The binder, a nanobody, covers a mostly greasy face of its target, where neighbouring strands offer aromatic and aliphatic side chains, a helix adds another aromatic, and a cluster of acidic residues lies to one side. The target is a cystatin domain-containing protein from a ray-finned fish (Actinopteri). Every structure and every outcome below was computed by a structure prediction model; nothing was measured at the bench. Residues are numbered sequentially along each chain, so nanobody positions may differ from standard antibody schemes.

Target sequence: MLLLFSGLCLCSIVSCQRYTSVPGSPYNISTDNKGVLKAVLHGAYSFNNQTNDAFLFKPSAIEKAERQLVKGFKYILEVDLSRTVCLKKRHKEADLANCKFQPDGLLQQTFHCDFEVWTMPWLRFMKTTYFVCSPSD
Starting nanobody: QVKLEESGGGLVQAGGSLRLSCAASGRTLSIAIMGWFRQTPGKERELVAAILWYFPGTHYADSVKGRFTISRDNAKSTVYLQMNSLKPEDTAVYYCAAIRIRRRETYWGPGTQVTVSS

The predicted pose of the binder on its target:
Amino acid sequence: MLLLFSGLCLCSIVSCQRYTSVPGSPYNISTDNKGVLKAVLHGAYSFNNQTNDAFLFKPSAIEKAERQLVKGFKYILEVDLSRTVCLKKRHKEADLANCKFQPDGLLQQTFHCDFEVWTMPWLRFMKTTYFVCSPSD
Amino acid sequence: QVKLEESGGGLVQAGGSLRLSCAASGRTLSIAIMGWFRQTPGKERELVAAILWYFPGTHYADSVKGRFTISRDNAKSTVYLQMNSLKPEDTAVYYCAAIRIRRRETYWGPGTQVTVSS
């Protein structure tokens, strides 16, 4: 007496569930994803270029990442940036991976940051569209 | 908890100027954005101006660009709104707001009345 999968199904359960997923909605993505890591690094470059600290800041944690299908991808990122020992005057952004973090003490600083990074990989385009940061507790 | 205290509102003639101040106290370290909103009776609050607290960056509503200037003094935990060339349509209750990221919490001041007479 069970009418499971009888010939009266005009809309499969799988198809109906896909209707709740709107194209272009943000969705969670692994913080280990290569696109996320690239976007986070680009966000850090933007932070360093737009601030006047004497030292470079480097990602110290990625707390959350979302991706949204747009024209390309939009990454919505919660990232911690921590001050390094590398002086901006003496280092380029490409040096950032080799920069050690400041030791605990007066020069140690971490910011909680929200980044939005837009990319169109087929155009080799990547832009940090905004960021907002505050000191960590 | 963040507590906001506004001052500087009042009555002014069209074409005049006022300067609003908003002092923040309490746990202010985590505030990332401060700003001013305004509300007239029967309408929703609208953003007037916002300033990033720890970095350069300001934003203004189109209706106030060129006339209003937001600024901050981090040492005093205070945000300011300089309002020049005031018009009767600027009449509203002005609210200071402080916004934390991550928790998406907004703290509001009690509001200050600004009245611009013809």
């Amino acid at each position: 007496m069970l009418l499971l999968f009888s010939g009266l199904c005009l809309c499969s359960i799988v198809s109906c569930q896909r209707y709740t997923s709107v194209p272009g909605s943000p969705y969670n993505i692994s913080t280990d994803n290569k696109g996320v890591l690239k976007a986070v690094l680009h966000g850090a470059y933007s932070f360093n270029n737009q601030t006047n600290d004497a030292f470079l800041f480097k990602p110290s944690a990625i707390e959350k990442a979302e991706r949204q299908l747009v024209k390309g991808f939009k990454y919505i990122l919660e990232v911690d940036l921590s001050r390094t020992v590398c002086l901006k005057k003496r280092h380029k952004e490409a040096d950032l991976a080799n920069c050690k973090f400041q030791p605990d003490g007066l020069l140690q600083q971490t910011f909680h940051c929200d980044f939005e990074v837009w990319t169109m990989p087929w155009l080799r385009f990547m832009k940090t569209t905004y960021f907002v940061c505050s000191p960590s507790d | 908890q963040v507590k906001l205290e506004e001052s500087g509102g009042g009555l002014v003639q069209a074409g005049g100027s006022l300067r609003l101040s908003c002092a923040a106290s309490g746990r202010t370290l985590s505030i990332a954005i401060m700003g001013w909103f305004r509300q007239t009776p029967g309408k929703e609050r609208e953003l007037v101006a916002a300033i990033l607290w720890y970095f350069p960056g300001t934003h203004y509503a189109d209706s106030v660009k060129g006339r209003f200037t937001i600024s901050r003094d981090n040492a005093k935990s205070t945000v300011y709104l300089q309002m020049n060339s005031l018009k009767p349509e600027d009449t509203a209750v002005y609210y200071c707001a402080a916004i934390r990221i991550r928790r998406r919490e907004t703290y509001w001041g009690p509001g200050t009345q600004v009245t611009v007479s013809s």

In the starting model, all three binder loops touched the target. From CDR1, Leu29 lay against target Pro135 and Ile33 against Val132. From CDR2, Leu52 also met Val132, Tyr54 covered Ser134 and Pro135, and Phe55 sat among Phe47, Thr51, Phe111 and Cys133. From CDR3, Ile101 rested on the strands around Cys113 and Val132, while Arg102 reached the acidic residues Glu78, Asp80 and Asp114. This design was the first running best.

## Candidate 1: positions 29 and 54

Candidate 1 carried two replacements, Leu29 to Phe in CDR1 and Tyr54 to Phe in CDR2. Together they were predicted to be damaging, so the starting design stayed the running best. Leu29 had touched Pro135, and Tyr54 had covered Ser134 and Pro135. The model gave no reliable placement for the variant, so its new contacts are unknown. One possible cost is the loss of tyrosine's polar hydroxyl near Ser134, but the pair cannot be separated.

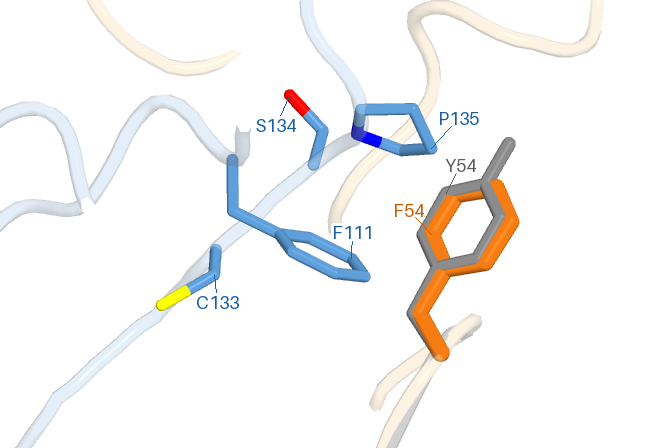
Tyr54 to Phe laid onto the earlier design's pose, with the old side chain gray, the new one orange and target residues Phe111, Cys133, Ser134 and Pro135 blue. The close-ups each come from a single predicted structure, whose polar contacts are dashed; the text counts only contacts that most of the models share.

## Candidate 2: positions 55 and 102

Candidate 2 combined Phe55 to Pro in CDR2 with Arg102 to Lys in CDR3. It came out behind the running best in the prediction and was not carried forward. Phe55 had filled a greasy site formed by Phe47, Thr51, Phe111 and Cys133. Arg102 had formed salt bridges with Glu78, Asp80 and Asp114, and its side chain had hydrogen-bonded to the backbone of Val79 and Cys113. Lysine keeps the positive charge, whereas proline gives up the aromatic ring, which may have mattered here. The new pose was too uncertain to check.

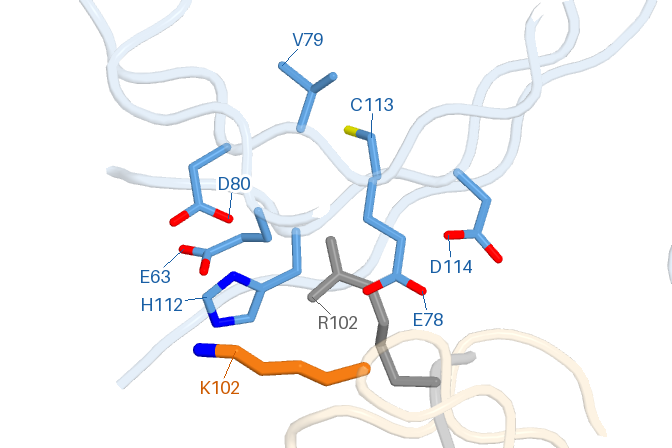
Arg102 to Lys, shown with target residues Glu63, Glu78, Val79, Asp80, His112, Cys113 and Asp114.

## Candidate 3: positions 54 and 102

Candidate 3 held Tyr54 to Met and Arg102 to Tyr. The pair was predicted to be strongly deleterious, and the running best was unchanged. Position 54 had covered Ser134 and Pro135; position 102 had been the binder's main link to the acidic patch. Tyrosine has no positive charge to offer Glu78, Asp80 and Asp114, a likely part of the cost. No trustworthy pose emerged to show what replaced those contacts.

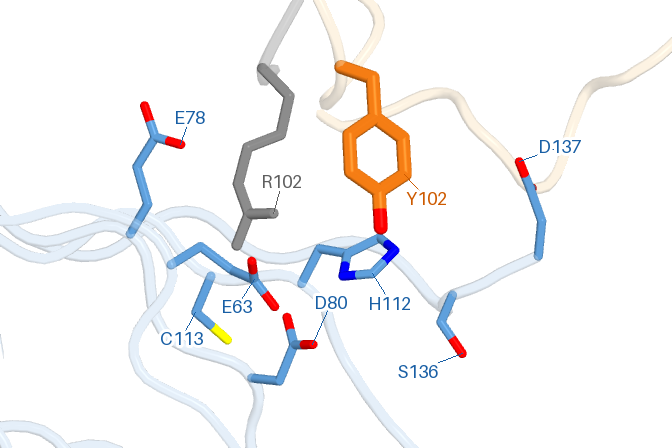
Arg102 to Tyr laid onto the earlier design's pose, with target residues Glu63, Glu78, Asp80, His112, Cys113, Ser136 and Asp137.

## Candidate 4: positions 54 and 55

Candidate 4 changed two CDR2 neighbours, Tyr54 to Ile and Phe55 to Ile. It fell far behind in the prediction, leaving the starting design in place. Both aromatic rings went at once: the one over Ser134 and Pro135, and the one among Phe47, Thr51, Phe111 and Cys133. Isoleucine is greasy but smaller and not aromatic, so losing both rings together may have left too little cover. Which loss weighed more cannot be told, and the variant's pose was unresolved.

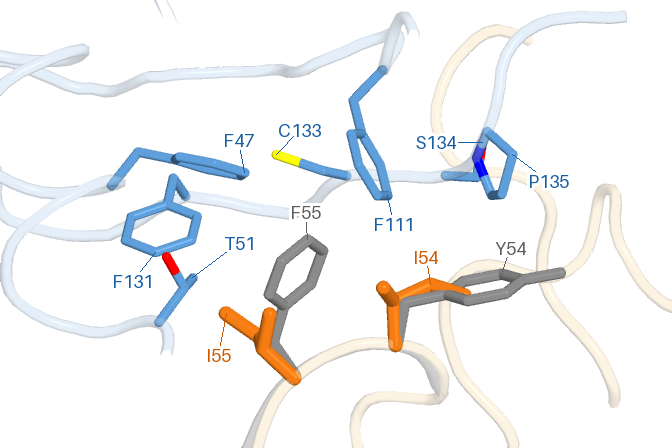
Tyr54 to Ile and Phe55 to Ile laid onto the earlier design's pose, with target residues Phe47, Thr51, Phe111, Phe131, Cys133, Ser134 and Pro135.

## Candidate 5: positions 52 and 101

Candidate 5 paired Leu52 to Ile in CDR2 with Ile101 to Tyr in CDR3. These replacements were predicted to be heavily damaging and were dropped. Leu52 had met Val132, and Ile101 had nestled against His112, Cys113, Asp114, Val132 and Cys133. Since leucine and isoleucine are so alike, the bulkier, more polar tyrosine is the likelier problem, though nothing isolates it. The model did not settle on a dependable pose.

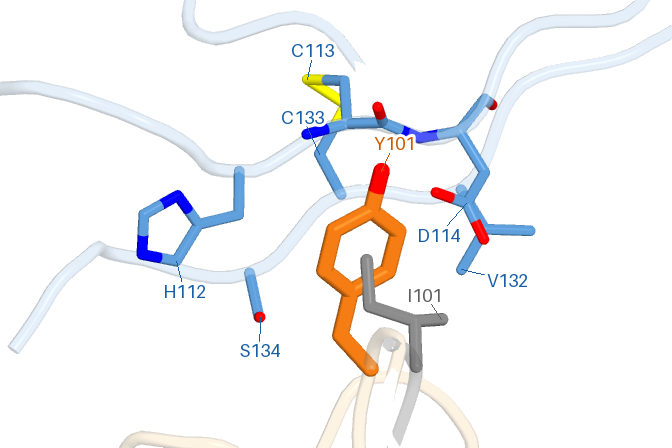
Ile101 to Tyr laid onto the earlier design's pose, with target residues His112, Cys113, Asp114, Val132, Cys133 and Ser134.

## Candidate 6: positions 30 and 32

Candidate 6 made two CDR1 replacements, Ser30 to Thr and Ala32 to Trp. The outcome was predicted to be severely deleterious, and the running best stood. Neither original residue did much: Ser30 grazed Ser134 and Asp137, and Ala32 grazed Val132, Cys133 and Ser134. Tryptophan is vastly larger than alanine, so crowding beside those strands is a reasonable suspicion. With no firm pose, it remains only that.

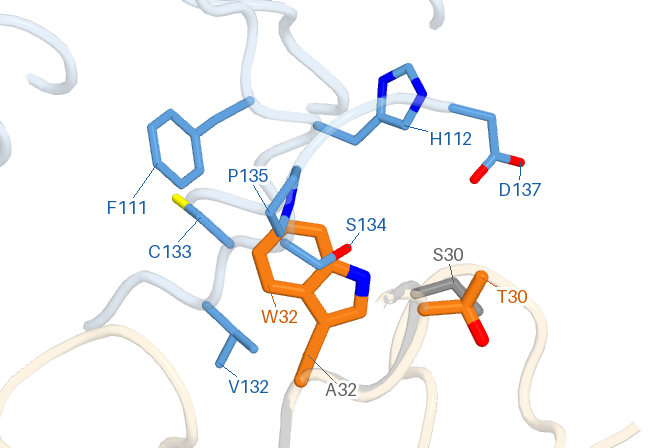
Ser30 to Thr and Ala32 to Trp laid onto the earlier design's pose, with target residues Phe111, His112, Val132, Cys133, Ser134, Pro135 and Asp137.

## Candidate 7: positions 29 and 54

Candidate 7 joined Leu29 to Ile with Tyr54 to Phe. It was predicted to be damaging, and the starting design was kept. Tyr54 to Phe had already been tried with a different partner at position 29, with the same direction of result. That fits a modest role for the tyrosine hydroxyl near Ser134, but position 29 changed both times, so the evidence is suggestive only. The pose was again unclear.

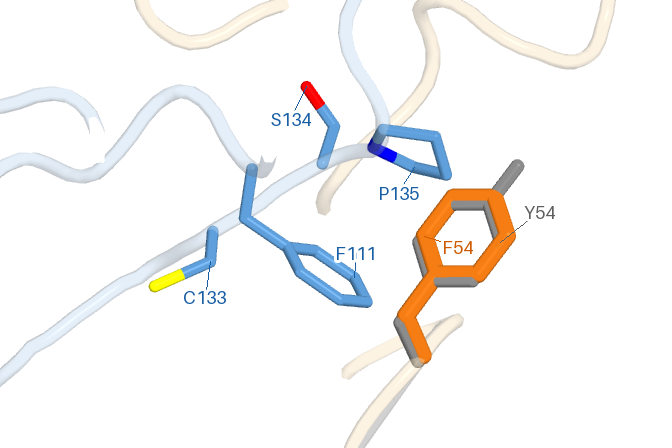
Tyr54 to Phe laid onto the earlier design's pose, with target residues Phe111, Cys133, Ser134 and Pro135.

## Candidate 8: positions 54 and 56

Candidate 8 brought Tyr54 to Gln and Pro56 to Ile, both in CDR2. In the prediction it came out far behind, so nothing was carried forward. Tyr54 had covered Ser134 and Pro135, while Pro56 had only brushed Gln50. Glutamine is polar but lacks an aromatic ring, which probably suits the proline surface less well. The variant's own contacts could not be read with confidence.

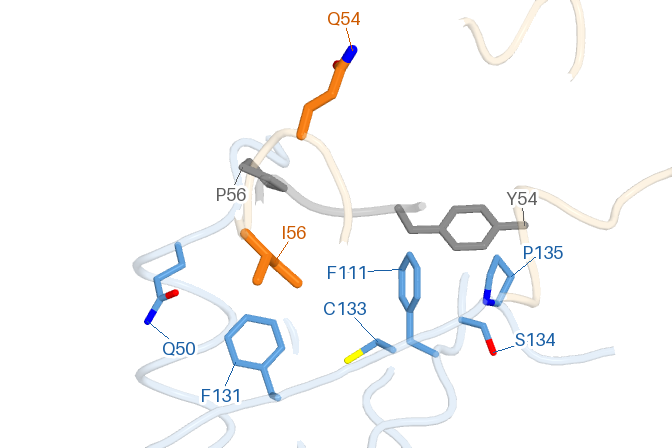
Tyr54 to Gln and Pro56 to Ile laid onto the earlier design's pose, with target residues Gln50, Phe111, Phe131, Cys133, Ser134 and Pro135.

## Candidate 9: positions 30 and 104

Candidate 9 contained Ser30 to Gly in CDR1 and Arg104 to Lys in CDR3. The pair was predicted to be advantageous and became the new running best. Gly30 still grazed Ser134 but no longer Asp137. Position 104 had lacked a steady target contact; Lys104 now formed a salt bridge with Glu78. The binder shifted, and Arg102 gained a hydrogen bond to His112 while losing its salt bridge with Asp114. The new charge pairing is a plausible source of the gain, although the glycine was not tested separately.

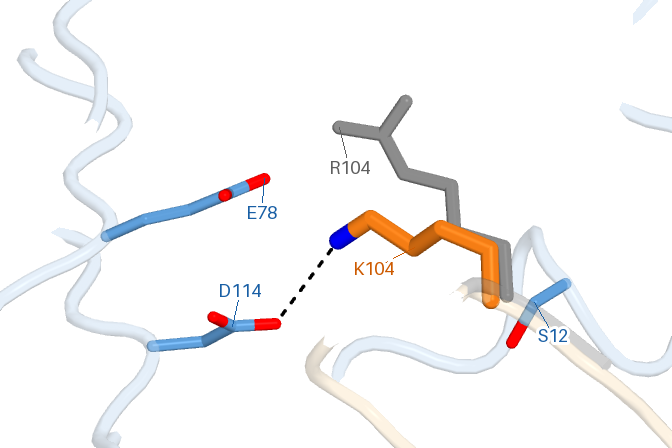
Arg104 to Lys, with the old binder laid onto the new pose and target residues Ser12, Glu78 and Asp114.

## Candidate 10: positions 101 and 102

Candidate 10 replaced two adjacent CDR3 residues, Ile101 to Met and Arg102 to Met. This was predicted to be strongly damaging, and candidate 9 remained the running best. Met101 kept the contacts with Cys113, Asp114 and Val132. Met102 still lay against His112 but lost the salt bridge with Asp80 and the hydrogen bond to His112. Leu52 also let go of Val132 as the pose moved. An uncharged side chain at 102 is the likeliest cost.

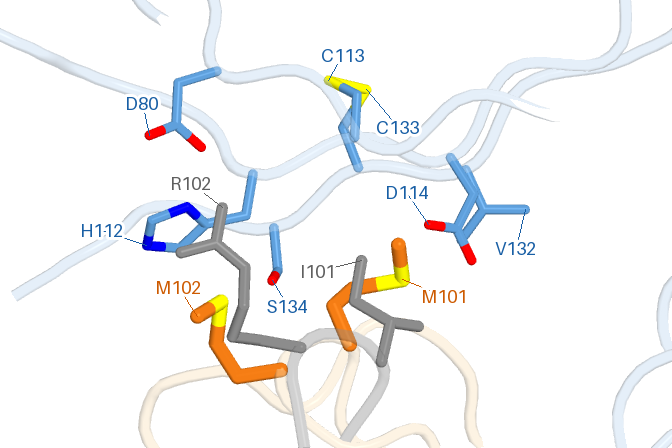
Ile101 to Met and Arg102 to Met, with target residues Asp80, His112, Cys113, Asp114, Val132, Cys133 and Ser134.

## Candidate 11: positions 30 and 52

Candidate 11 introduced Gly30 to Ser and Leu52 to Ser. It was predicted to be deleterious and was set aside. The backbone of Ser30 gained a hydrogen bond to Ser134. At position 52, however, leucine had rested on Leu8 and Val132, and serine merely grazed Val132. Framework residue Phe37 picked up Leu8 instead. A small polar side chain probably suits that greasy spot poorly, and the gain at 30 did not make up for it.

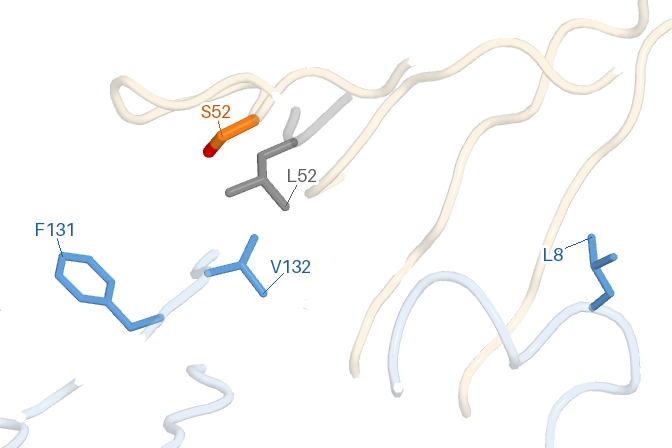
Leu52 to Ser, with target residues Leu8, Phe131 and Val132.

## Candidate 12: positions 29 and 50

Candidate 12 used Leu29 to Arg in CDR1 and Ala50 to Asp in CDR2. It came out behind in the prediction, and the running best did not change. Arg29 gave up leucine's contact with Asp137 and made a side-chain hydrogen bond to the backbone of Ser136. Asp50 grazed Ile13 where alanine had grazed Leu8. Elsewhere, Arg102 regained its salt bridge with Asp114, but Lys104 lost Glu78. With gains and losses so mixed, the contacts do not clearly explain the result.

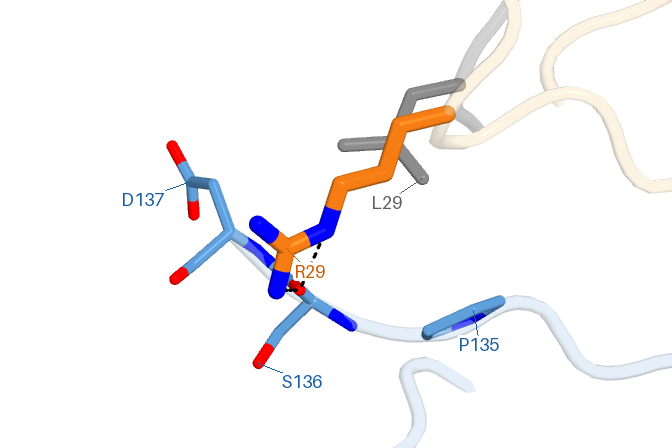
Leu29 to Arg, with target residues Pro135, Ser136 and Asp137.

## Candidate 13: positions 53 and 55

Candidate 13 included Trp53 to Met and Phe55 to Ile, both in CDR2. Together they were predicted to be beneficial, making this the running best. Position 53 had no steady target contact before or after. Phe55 had touched Phe47, Thr51, Phe111 and Cys133; Ile55 met only Phe131. Arg102 regained Asp114 and Phe37 reached Leu2, while Leu52 lost Val132 and Lys104 lost Glu78. The contact list does not account for the improvement. It does show that isoleucine at 55 can be accommodated when Tyr54 is kept.

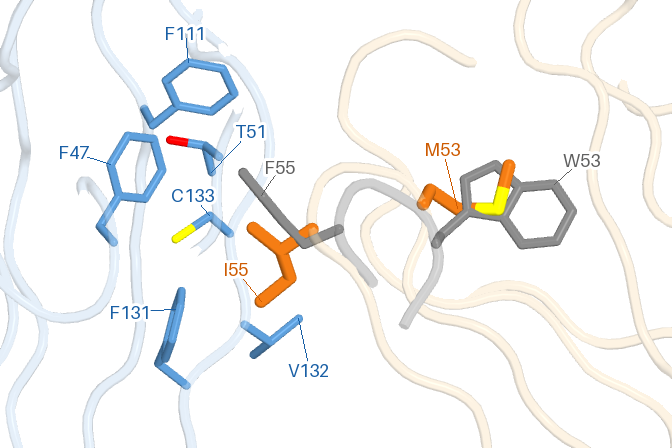
Trp53 to Met and Phe55 to Ile, with target residues Phe47, Thr51, Phe111, Phe131, Val132 and Cys133.

## Candidate 14: positions 97 and 99

Candidate 14 tested Ala97 to Ile and Ile99 to Met in CDR3. The pair was predicted to be neutral, so candidate 13 was retained. Neither original residue had a steady target contact. Met99 gained one with Phe5, but Phe37 lost Leu2. One greasy contact traded for another may be why little changed.

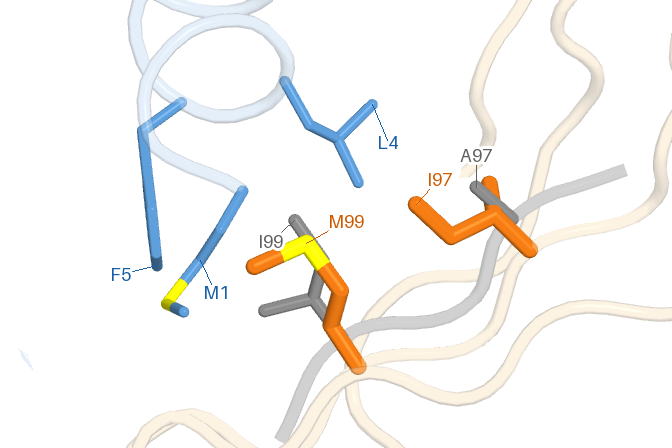
Ala97 to Ile and Ile99 to Met, with target residues Met1, Leu4 and Phe5.

## Candidate 15: positions 52 and 97

Candidate 15 had Leu52 to Glu and Ala97 to Leu. It was predicted to be severely damaging and was not kept. Leu52 had grazed Phe131 and Val132. Glu52 lay against Val132, yet it placed a negative charge on a greasy strand, a likely penalty. Position 97 had no steady target contact either way, and Phe37 lost Leu2.

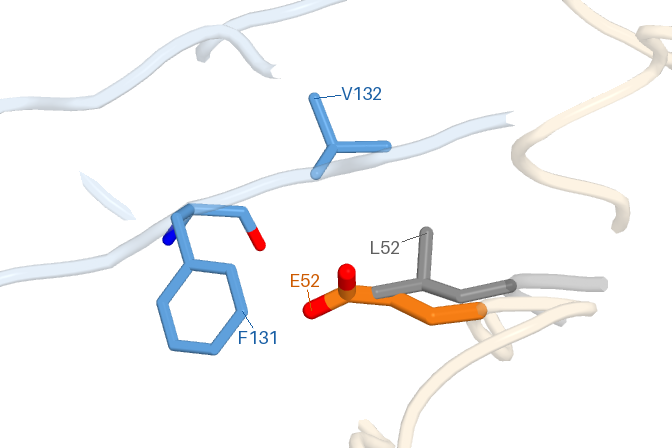
Leu52 to Glu, with target residues Phe131 and Val132.

## Candidate 16: positions 99 and 101

Candidate 16 altered CDR3 through Ile99 to Tyr and Ile101 to Leu. It came out ahead in the prediction and took over as the running best. Tyr99 made no steady target contact. Leu101 kept Asp114, Val132 and Cys133 but not Cys113. Lys104 formed salt bridges with both Glu78 and Asp114, while contacts from Leu29, Phe37 and Arg102 to Pro135, Leu2 and Glu78 disappeared. The stronger charge pairing at 104 may have outweighed those losses; neither replacement can be credited alone.

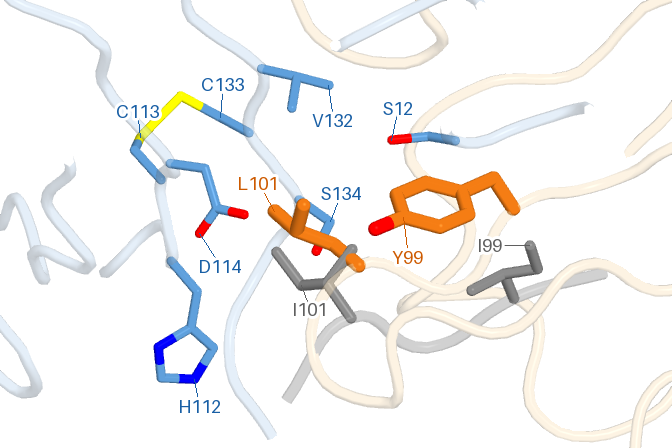
Ile99 to Tyr and Ile101 to Leu, with target residues Ser12, His112, Cys113, Asp114, Val132, Cys133 and Ser134.

## Candidate 17: positions 52 and 102

Candidate 17 put lysine at two positions, Leu52 to Lys and Arg102 to Lys. The pair was predicted to be advantageous and was carried forward as the running best. Leu52 had only grazed Phe131 and Val132; Lys52 lay against Val132, and its side chain hydrogen-bonded to the backbone of Phe131. Lys102 kept the salt bridge with Glu63 but lost the contacts with His112. Ile55 also gained Val132 and Cys133. Lysine's long greasy stem and polar end plausibly suit position 52, though the two changes were not separated.

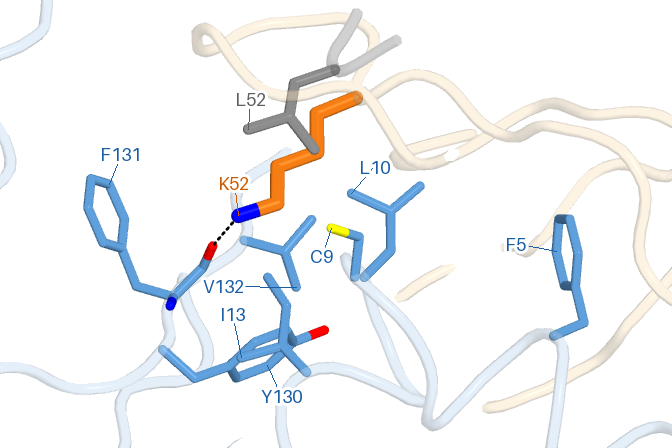
Leu52 to Lys, with target residues Phe5, Cys9, Leu10, Ile13, Tyr130, Phe131 and Val132.

## Candidate 18: positions 33 and 55

Candidate 18 brought in Ile33 to Lys in CDR1 and Ile55 to Gly in CDR2. It was predicted to be strongly deleterious, and candidate 17 stayed in place. Ile33 had rested on Val132, and Ile55 had covered Phe47, Thr51, Phe131, Val132 and Cys133. Glycine has no side chain to cover that surface, and lysine brings charge to a greasy contact; either could have hurt. The resulting pose was not dependable.

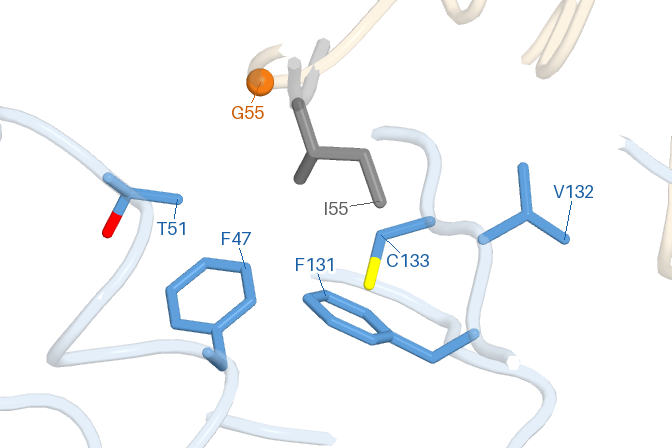
Ile55 to Gly laid onto the earlier design's pose, with target residues Phe47, Thr51, Phe131, Val132 and Cys133.

## What this target wants from a binder

The overall best was candidate 17, predicted to be far better than the starting design.

Final nanobody: QVKLEESGGGLVQAGGSLRLSCAASGRTLGIAIMGWFRQTPGKERELVAAIKMYIPGTHYADSVKGRFTISRDNAKSTVYLQMNSLKPEDTAVYYCAAYRLKRKETYWGPGTQVTVSS

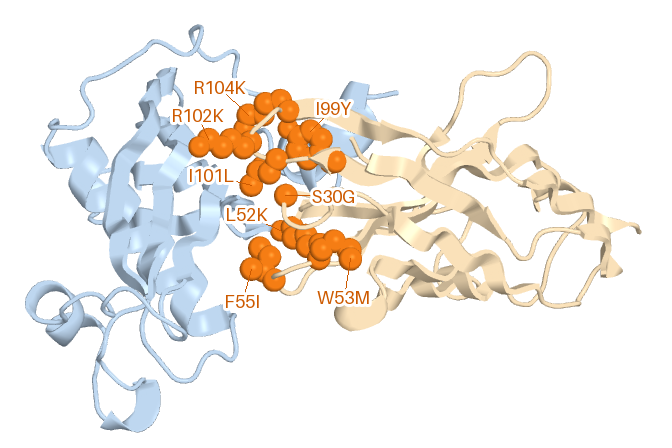
The whole final complex, with the target pale blue, the binder pale orange and the side chains that differ from the start as orange spheres.

The predictions favor a greasy centre flanked by positive charge. Ile33, Ile55 and Leu101 cover the strands around Val132 and Cys133, with Ile55 also reaching Phe47 and Thr51. These positions appear to need aliphatic side chains of fitting shape. Proline and glycine at 55, and tyrosine and methionine at 101, all appeared in losing pairs.

Tyr54 is best kept: phenylalanine, methionine, isoleucine and glutamine all lost there, though never alone. Position 52 favors lysine, which can touch Val132 and hydrogen-bond to the Phe131 backbone; serine and glutamate fared worse.

Toward the acidic patch, positive side chains are favored. Lys102 pairs with Glu63 and Lys104 with Glu78 and Asp114, while Arg27 pairs with Asp137. Uncharged residues at 102 accompanied large losses. Lysine there sat in one losing pair and one winning pair, so its value seems to depend on its surroundings.

The predictions also advise against a negative charge at 52 and, more tentatively, against great bulk at 32 or changes to Leu29. Because the replacements came in pairs, each of these lessons is a lead to test singly, not a settled rule.